Mutating a minibinder against a Thioalkalivibrio antitoxin

Target, an MbcA/ParS/Xre antitoxin family protein from Thioalkalivibrio: MAEQNEIEVRVARIREKAAVIFEDPEKAEHWMRARNRVLEAAPIDLLDSDEGAEMVETVLHRIEHGVFS

Starting binder: MSRKEMPFKELSEEERRRLVLEAIEEAFEELFEALKFEVKNYEEFKRRVIEEVFEKAMGQNYTLKEMEDNIELSVLHVMLQLAREEAA

Backbone model:
Amino acid sequence: MAEQNEIEVRVARIREKAAVIFEDPEKAEHWMRARNRVLEAAPIDLLDSDEGAEMVETVLHRIEHGVFS
Amino acid sequence: MSRKEMPFKELSEEERRRLVLEAIEEAFEELFEALKFEVKNYEEFKRRVIEEVFEKAMGQNYTLKEMEDNIELSVLHVMLQLAREEAA
Repeated sequence: MAEQNEIEVRVARIREKAAVIFEDPEKAEHWMRARNRVLEAAPIDLLDSDEGAEMVETVLHRIEHGVFS
Repeated sequence: MSRKEMPFKELSEEERRRLVLEAIEEAFEELFEALKFEVKNYEEFKRRVIEEVFEKAMGQNYTLKEMEDNIELSVLHVMLQLAREEAA
């Protein structure tokens, strides 16, 4: 019960972070639901686990800052 | 047809350019459609994205897989940046 609520809070936080990074909530939601070649899954499907959520947050960080810089 | 496990630097300069451009164009077209980008001039937007990502990518010592993955993230980063500038 508490673990399920923590997962729901984490999902909401990461979706909000994506919306902020994209500065476009609709595009962020499209990204969350599209299969991502780097993640080999849709980001939304990875948020159930600590490892998957960390992978998604790492990718978002790279998108925000530019992977080459 | 890609040489997935060869180091990117071991390819000829011409082959590296071709592969980088192909990867950028594929990522751009996929992301543009999937994320519903709307821009004033599609060809100019695409040209600017390709130009910025191409210059960054050509200096990297990646495997082909690493190159493709980093290109996708870089393309999205540049697309978001340029779209924000257009909206400003």

None of these binders has been made or tested; all structures and binding effects are computed predictions.

Design 1. What does Ala23→Val + Lys36→Gly + Lys56→Thr do to the starting binder? Its Ala23 has no steady contact, Lys36 rests against target His30, and Lys56 against target Phe68. Result: Binding is predicted to weaken, so the start remains the working design. Thr56 still reaches Phe68, but Gly36 only grazes target Lys27, and binder Gln60 leaves Phe68. Reduced packing may explain the loss.

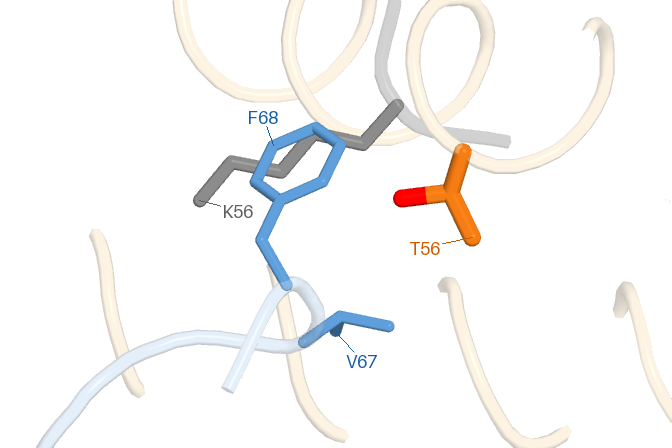
Lys56→Thr near target Val67 and Phe68, with the old binder overlaid on the new pose: old side chain gray, new orange, target residues blue. Only one of the repeated predictions is pictured each time, with dashes for its possible hydrogen bonds; the discussion ignores those that don't recur across predictions.

Design 2. How does Asn70→Ala + Ala83→Lys fare? In the binder's third helix, Asn70 hydrogen-bonds to target Arg62 and touches Val67 and Phe68; Ala83 has no steady contact. Result: The pair is predicted to strengthen binding and becomes the working design. Ala70 keeps Phe68, Lys83 finds no steady partner, and binder Glu72 gains target Val38. A smaller residue at 70 may seat the helix better, though neither mutation is isolated.

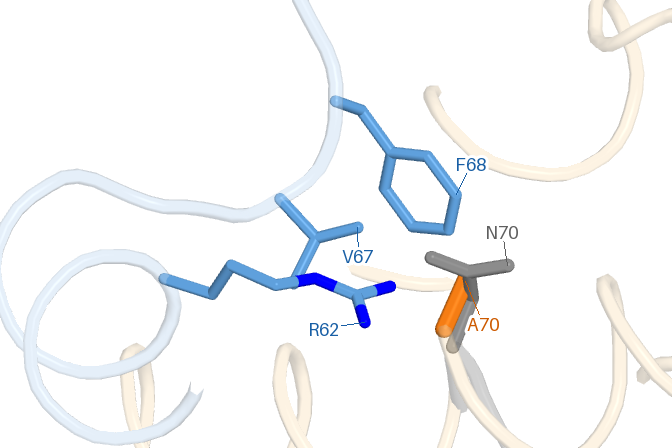
Asn70→Ala beside target Arg62, Val67 and Phe68.

Design 3. Binder Gln60, in a loop, lies against target Phe68, and Ser74 against Val67 and Phe68. What follows from Gln60→Trp + Ser74→Val? Result: Predicted binding weakens sharply, and both mutations are dropped. Trp60 merely brushes target Phe68 and Ser69, while Val74 retains only Phe68. Bulkier, greasier residues may fit poorly around this target loop.

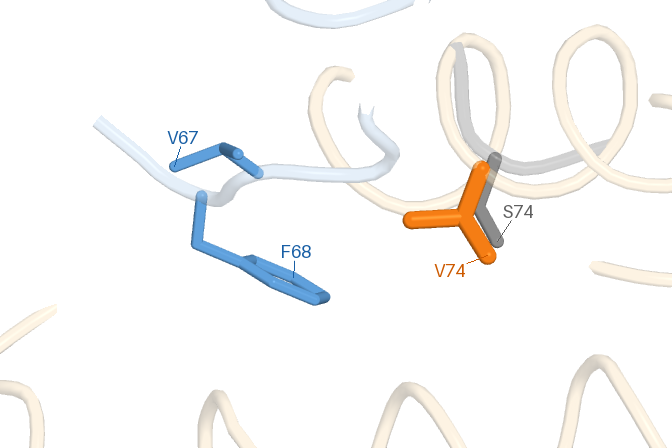
Ser74→Val beside target Val67 and Phe68.

Design 4. What about Leu35→Glu + Phe37→Tyr + His77→Arg? Binder Leu35 touches target His30 and Trp31, Phe37 touches Lys27, and His77 hydrogen-bonds to the backbone of Ile63, Glu64 and Gly66. Result: This is predicted to weaken binding greatly and is set aside. Glu35 hydrogen-bonds to Lys27 and His30 but loses Trp31, Tyr37 stays on Lys27, and Arg77 misses the Gly66 bond. The new polar contacts apparently cannot replace what is lost.

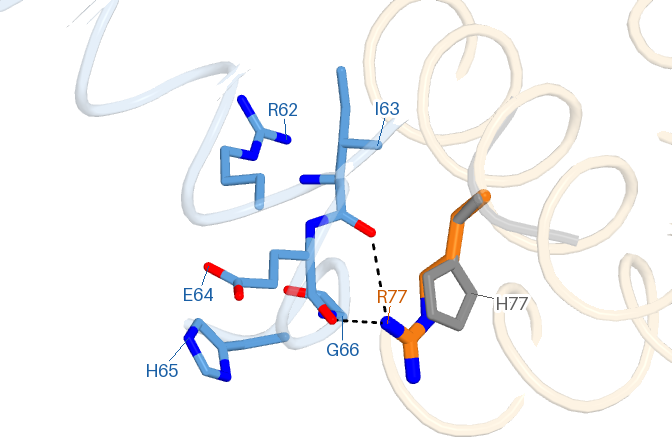
His77→Arg beside target residues Arg62 through Gly66.

Design 5. Binder Ala70 touches target Phe68, while Leu73 nestles among Val38, Arg62, Ile63 and Val67. How does Ala70→Trp + Leu73→Phe compare? Result: Weaker binding is predicted, so the working design stands. Trp70 hydrogen-bonds to the Val67 backbone, but Phe73 trades Ile63 and Val67 for target Val59. Binder Ala57, Gln60 and Tyr62 all lose Phe68, suggesting that the two large rings crowd the site.

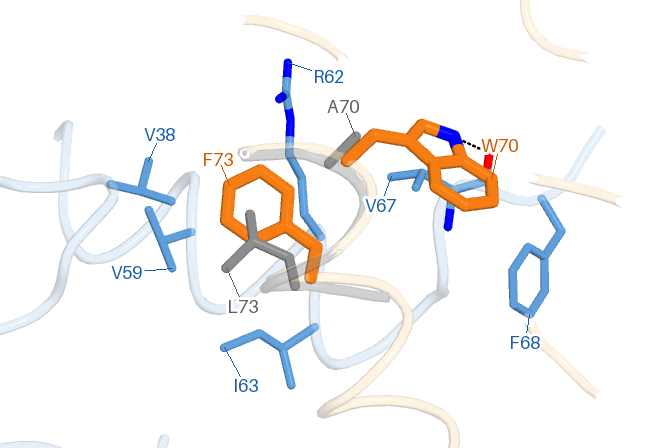
Ala70→Trp + Leu73→Phe among target Val38, Val59, Arg62, Ile63, Val67 and Phe68.

Design 6. What is the effect of Lys56→Glu + Leu80→Glu? Binder Lys56 contacts target Phe68, and Leu80 contacts Phe22. Result: The pair is predicted to weaken binding severely and is not kept. Both contacts persist, and Glu80 adds a salt bridge to target Lys27. The cost of putting carboxylates against aromatic rings probably outweighs that bridge.

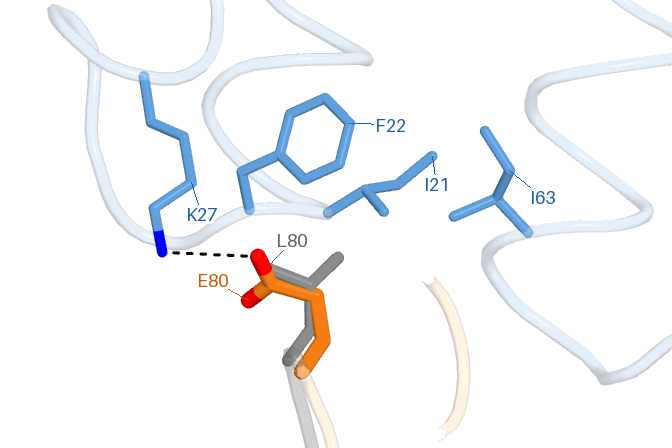
Leu80→Glu near target Ile21, Phe22, Lys27 and Ile63.

Design 7. Binder Asp69 touches target Val38, and His77 bonds to the backbone of Ile63, Glu64 and Gly66. What does Asp69→Asn + His77→Glu do? Result: Predicted binding weakens, leaving the working design unchanged. Asn69 keeps Val38, but Glu77 swaps histidine's network for a bond to the target's Val67 backbone. A carboxylate cannot donate hydrogen bonds to backbone carbonyls, which may account for the decline.

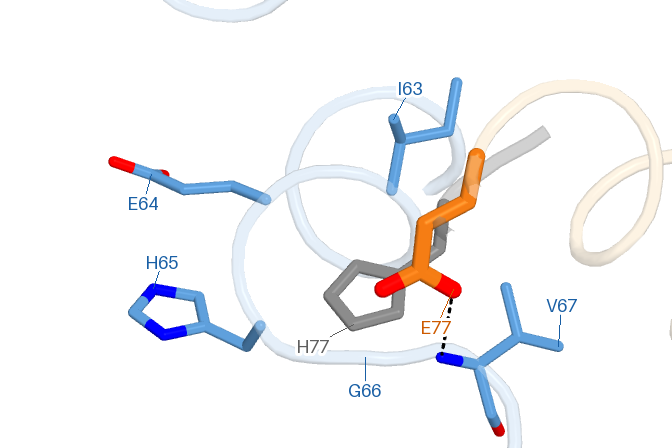
His77→Glu beside target residues Ile63 through Val67.

Design 8. How does Glu30→Asp + Lys56→Pro + Ser74→Glu fare? Binder Glu30 forms a salt bridge with target Arg37, Lys56 touches Phe68, and Ser74 touches Val67 and Phe68. Result: Binding is predicted to strengthen, and all three enter the working design. Asp30 has no steady contact in this model, Pro56 lies against Phe68, and Glu74 hydrogen-bonds to the backbone of Val67 and Phe68. Those bonds plausibly help, although the credit cannot be divided.

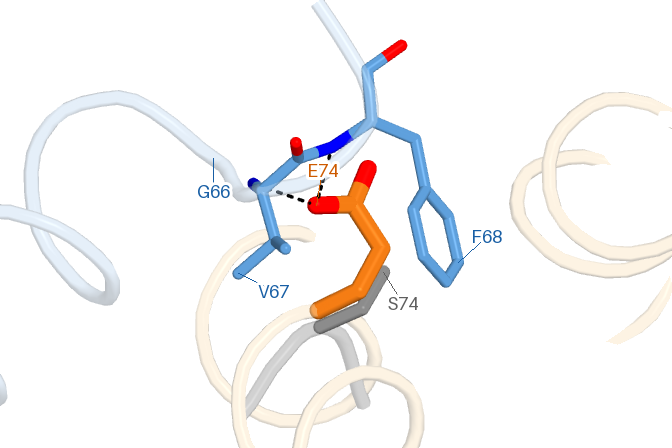
Ser74→Glu beside target Gly66, Val67 and Phe68.

Design 9. Binder Arg17, Glu44 and Glu86 have no steady target contacts. What happens with Arg17→Glu + Glu44→Ala + Glu86→Ala? Result: The trio is predicted to weaken binding and is discarded. The new residues also stay clear of the target. Elsewhere, binder Val53 and Met67 replace Ala57 and Gln60 on target Phe68, but the contacts offer no clear explanation.

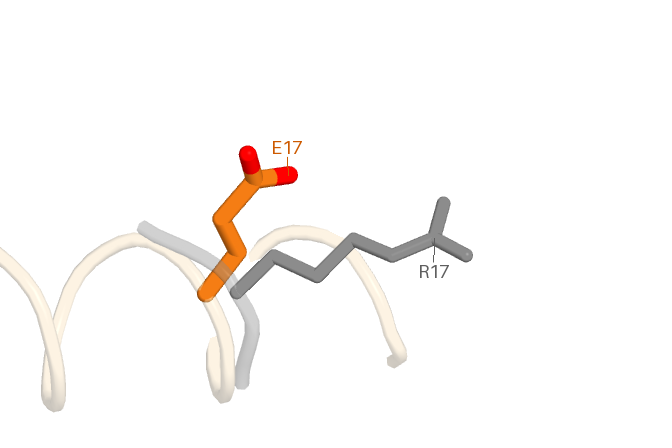
Arg17→Glu, with no target residue close enough to draw.

Design 10. What comes of Ala34→Ile + Leu73→Met? Binder Ala34 only skims target His30, while Leu73 meets Val38, Arg62, Ile63 and Val67. Result: Stronger binding is predicted, making this the working design. Ile34 makes a backbone hydrogen bond with His30, and Met73 keeps all of leucine's partners while adding target Val59. Flexible methionine may fill this pocket better than leucine or rigid phenylalanine, though Ile34 could share the credit.

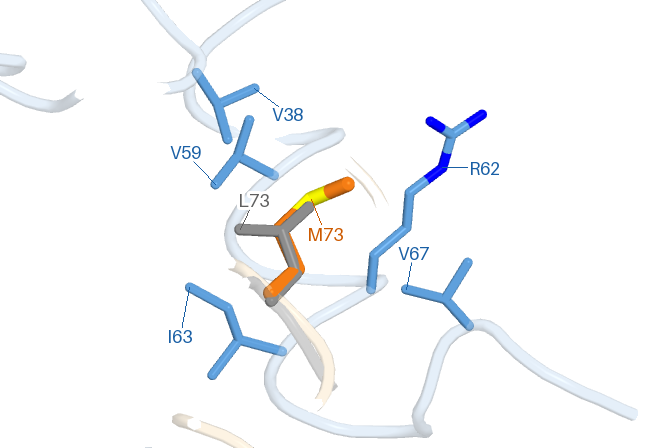
Leu73→Met among target Val38, Val59, Arg62, Ile63 and Val67.

Design 11. Binder Pro56 touches target Phe68, and Asp69 touches Val38. How does Pro56→Lys + Asp69→Leu compare? Result: Binding is predicted to weaken, so neither is retained. Both contacts survive, but binder Ile34 and Leu35 lose backbone bonds to target His30 and Lys27. Binder Asp30, which bridges to target Arg37 in the working design's model, loses that link too. These distant losses suggest a shifted pose.

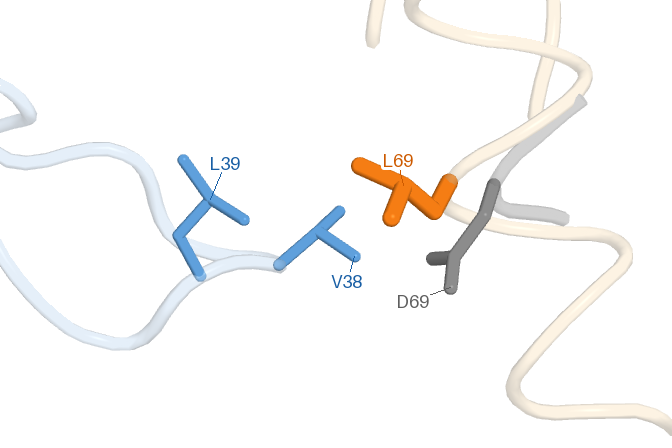
Asp69→Leu beside target Val38 and Leu39.

Design 12. What does Pro56→Trp + Leu80→Ile do, given that binder Pro56 rests on target Phe68 and Leu80 on Phe22? Result: Predicted binding weakens substantially, and the working design stays. Trp56 leaves Phe68 for target Val67, bonding to its backbone. Ile80 keeps Phe22, but binder Phe37 loses it, and the backbone bonds of binder Ile34 and Leu35 disappear. Tryptophan's bulk or isoleucine's branching may disturb the fit.

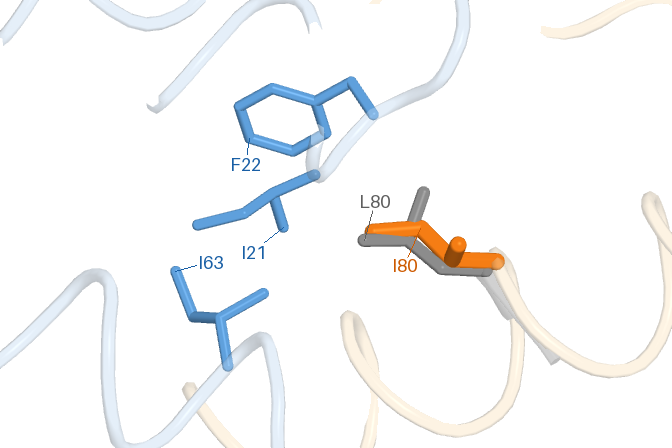
Leu80→Ile near target Ile21, Phe22 and Ile63.

Design 13. Binder Glu74 bonds to the backbone of target Val67, and His77 to that of Ile63, Glu64 and Gly66. What follows from Glu74→Tyr + His77→Glu? Result: The pair is predicted to weaken binding drastically and is dropped. The binder cannot be placed reliably, so its new contacts are unknown. Replacing both backbone-binding residues probably removes a major anchor.

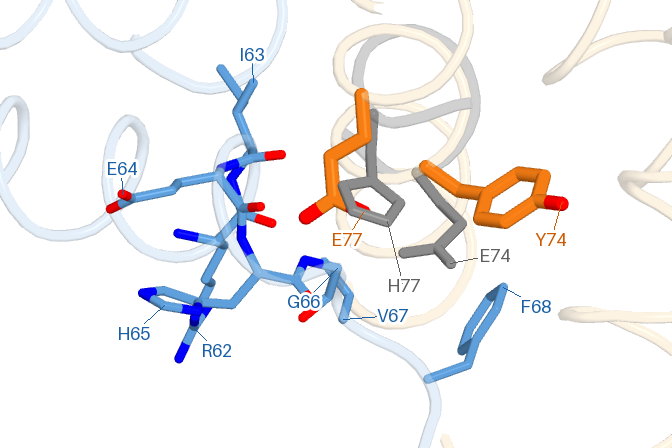
Glu74→Tyr + His77→Glu, overlaid on the earlier design's pose beside target residues Arg62 through Phe68.

Design 14. How does Glu26→Arg + Ala70→Val fare? Binder Glu26 forms a salt bridge with target Arg37, and Ala70 touches Val67 and Phe68. Result: Predicted binding is essentially unchanged, and the working design is kept. Arg26 still touches Arg37 despite their like charges, and Val70 keeps both partners. The bridge may be dispensable, or the two effects may cancel.

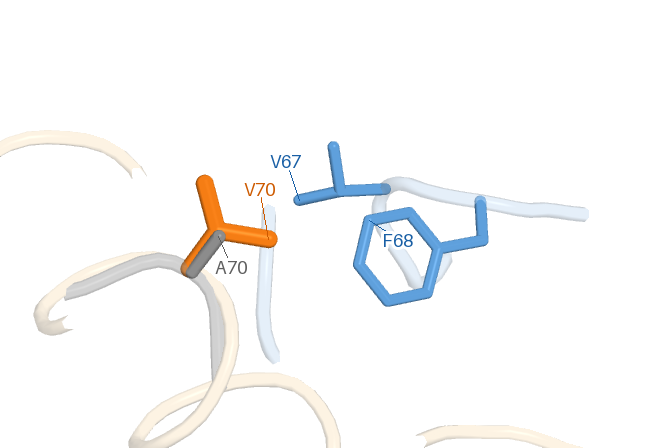
Ala70→Val beside target Val67 and Phe68.

Design 15. What about Leu76→Glu + His77→Ala? Binder Leu76 sits against target Phe22 and Ile63, next to His77 and its bonds to the target backbone. Result: A large weakening of binding is predicted, and both are discarded. No trustworthy pose emerges. Glutamate is likely ill suited to this hydrophobic patch, and alanine's side chain cannot make histidine's hydrogen bonds.

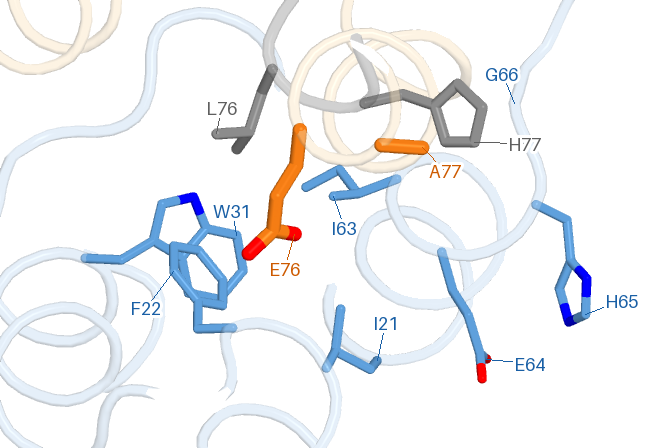
Leu76→Glu + His77→Ala, overlaid on the earlier design's pose near target Phe22, Trp31, Ile63 and Gly66.

Design 16. Binder Phe37 touches target Phe22 and Lys27, while Leu76 touches Phe22 and Ile63. What is the effect of Phe37→Tyr + Leu76→Phe? Result: This is predicted to weaken binding and is not carried forward. Phe76 adds target Trp31, but Tyr37 loses Phe22 and scarcely reaches Lys27. The two larger side chains may compete for room around Phe22.

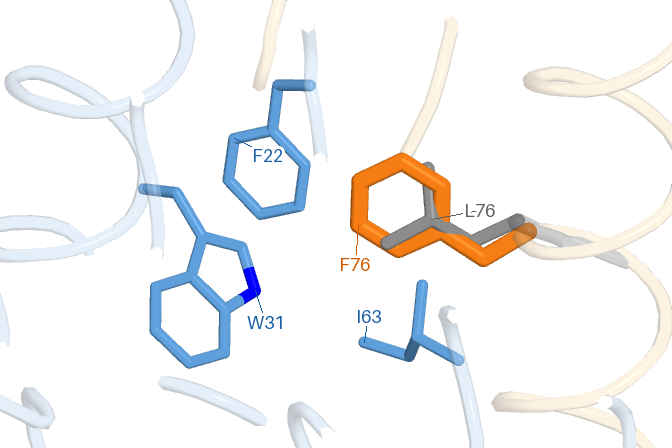
Leu76→Phe among target Phe22, Trp31 and Ile63.

Design 17. How does Glu29→Asp + Phe37→Leu + Leu80→Ile compare? Binder Glu29 has no steady contact, Phe37 meets target Phe22 and Lys27, and Leu80 meets Phe22. Result: Predicted binding weakens, and the working design holds. Asp29 stays off the target and Ile80 keeps Phe22, but Leu37 touches only Lys27. As with tyrosine there, losing Phe22 may contribute.

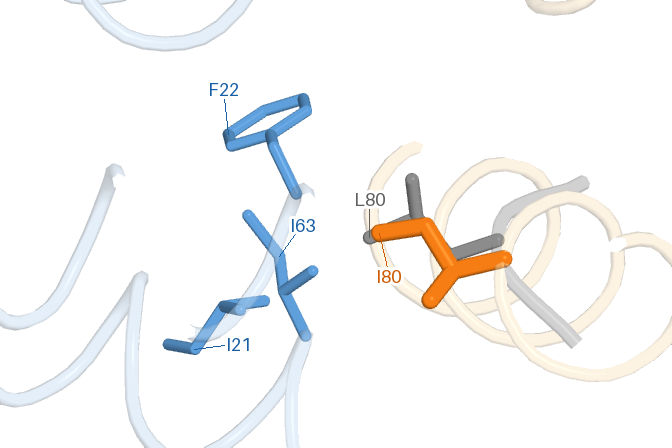
Leu80→Ile beside target Ile21, Phe22 and Ile63.

The best overall is design 10, which has a confidently modelled interface and is predicted to bind far more strongly than the start. It carries Glu30→Asp + Ala34→Ile + Lys56→Pro + Asn70→Ala + Leu73→Met + Ser74→Glu + Ala83→Lys.

Final binder: MSRKEMPFKELSEEERRRLVLEAIEEAFEDLFEILKFEVKNYEEFKRRVIEEVFEPAMGQNYTLKEMEDAIEMEVLHVMLQLKREEAA

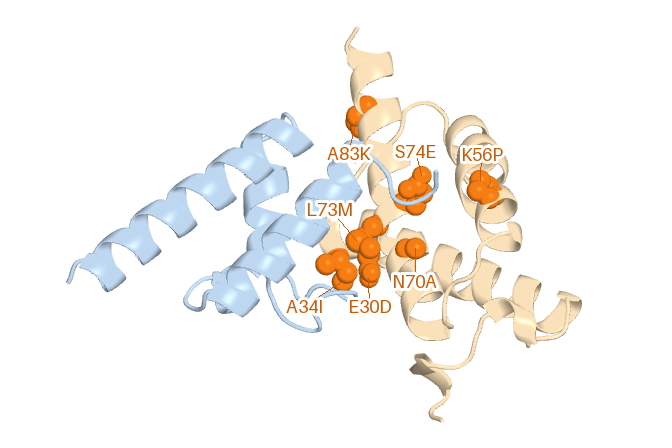
The final complex, with the target pale blue, the binder pale orange and side chains that differ from the start as orange spheres.

What does this target want? Because mutations come in groups, each preference is an inference. The predictions favor a binder whose third helix grips the backbone of target Ile63 through Val67 with His77 and Glu74; every design replacing His77 fares worse. They favor flexible, hydrophobic Met73 in the pocket lined by target Val38, Val59, Arg62, Ile63 and Val67. Target Phe22 is best covered by binder Phe37, Leu76 and Leu80, and target His30 and Trp31 by binder Leu35. Around target Phe68, compact binder residues are favored: proline at 56 and alanine, or perhaps valine, at 70.

The predictions disfavor glutamate at binder positions 35, 76, 77 and 80, tryptophan at 56, 60 and 70, and reshaping the residues that cover target Phe22. An added salt bridge or hydrogen bond does not appear to repay the disruption of well-fitted hydrophobic packing.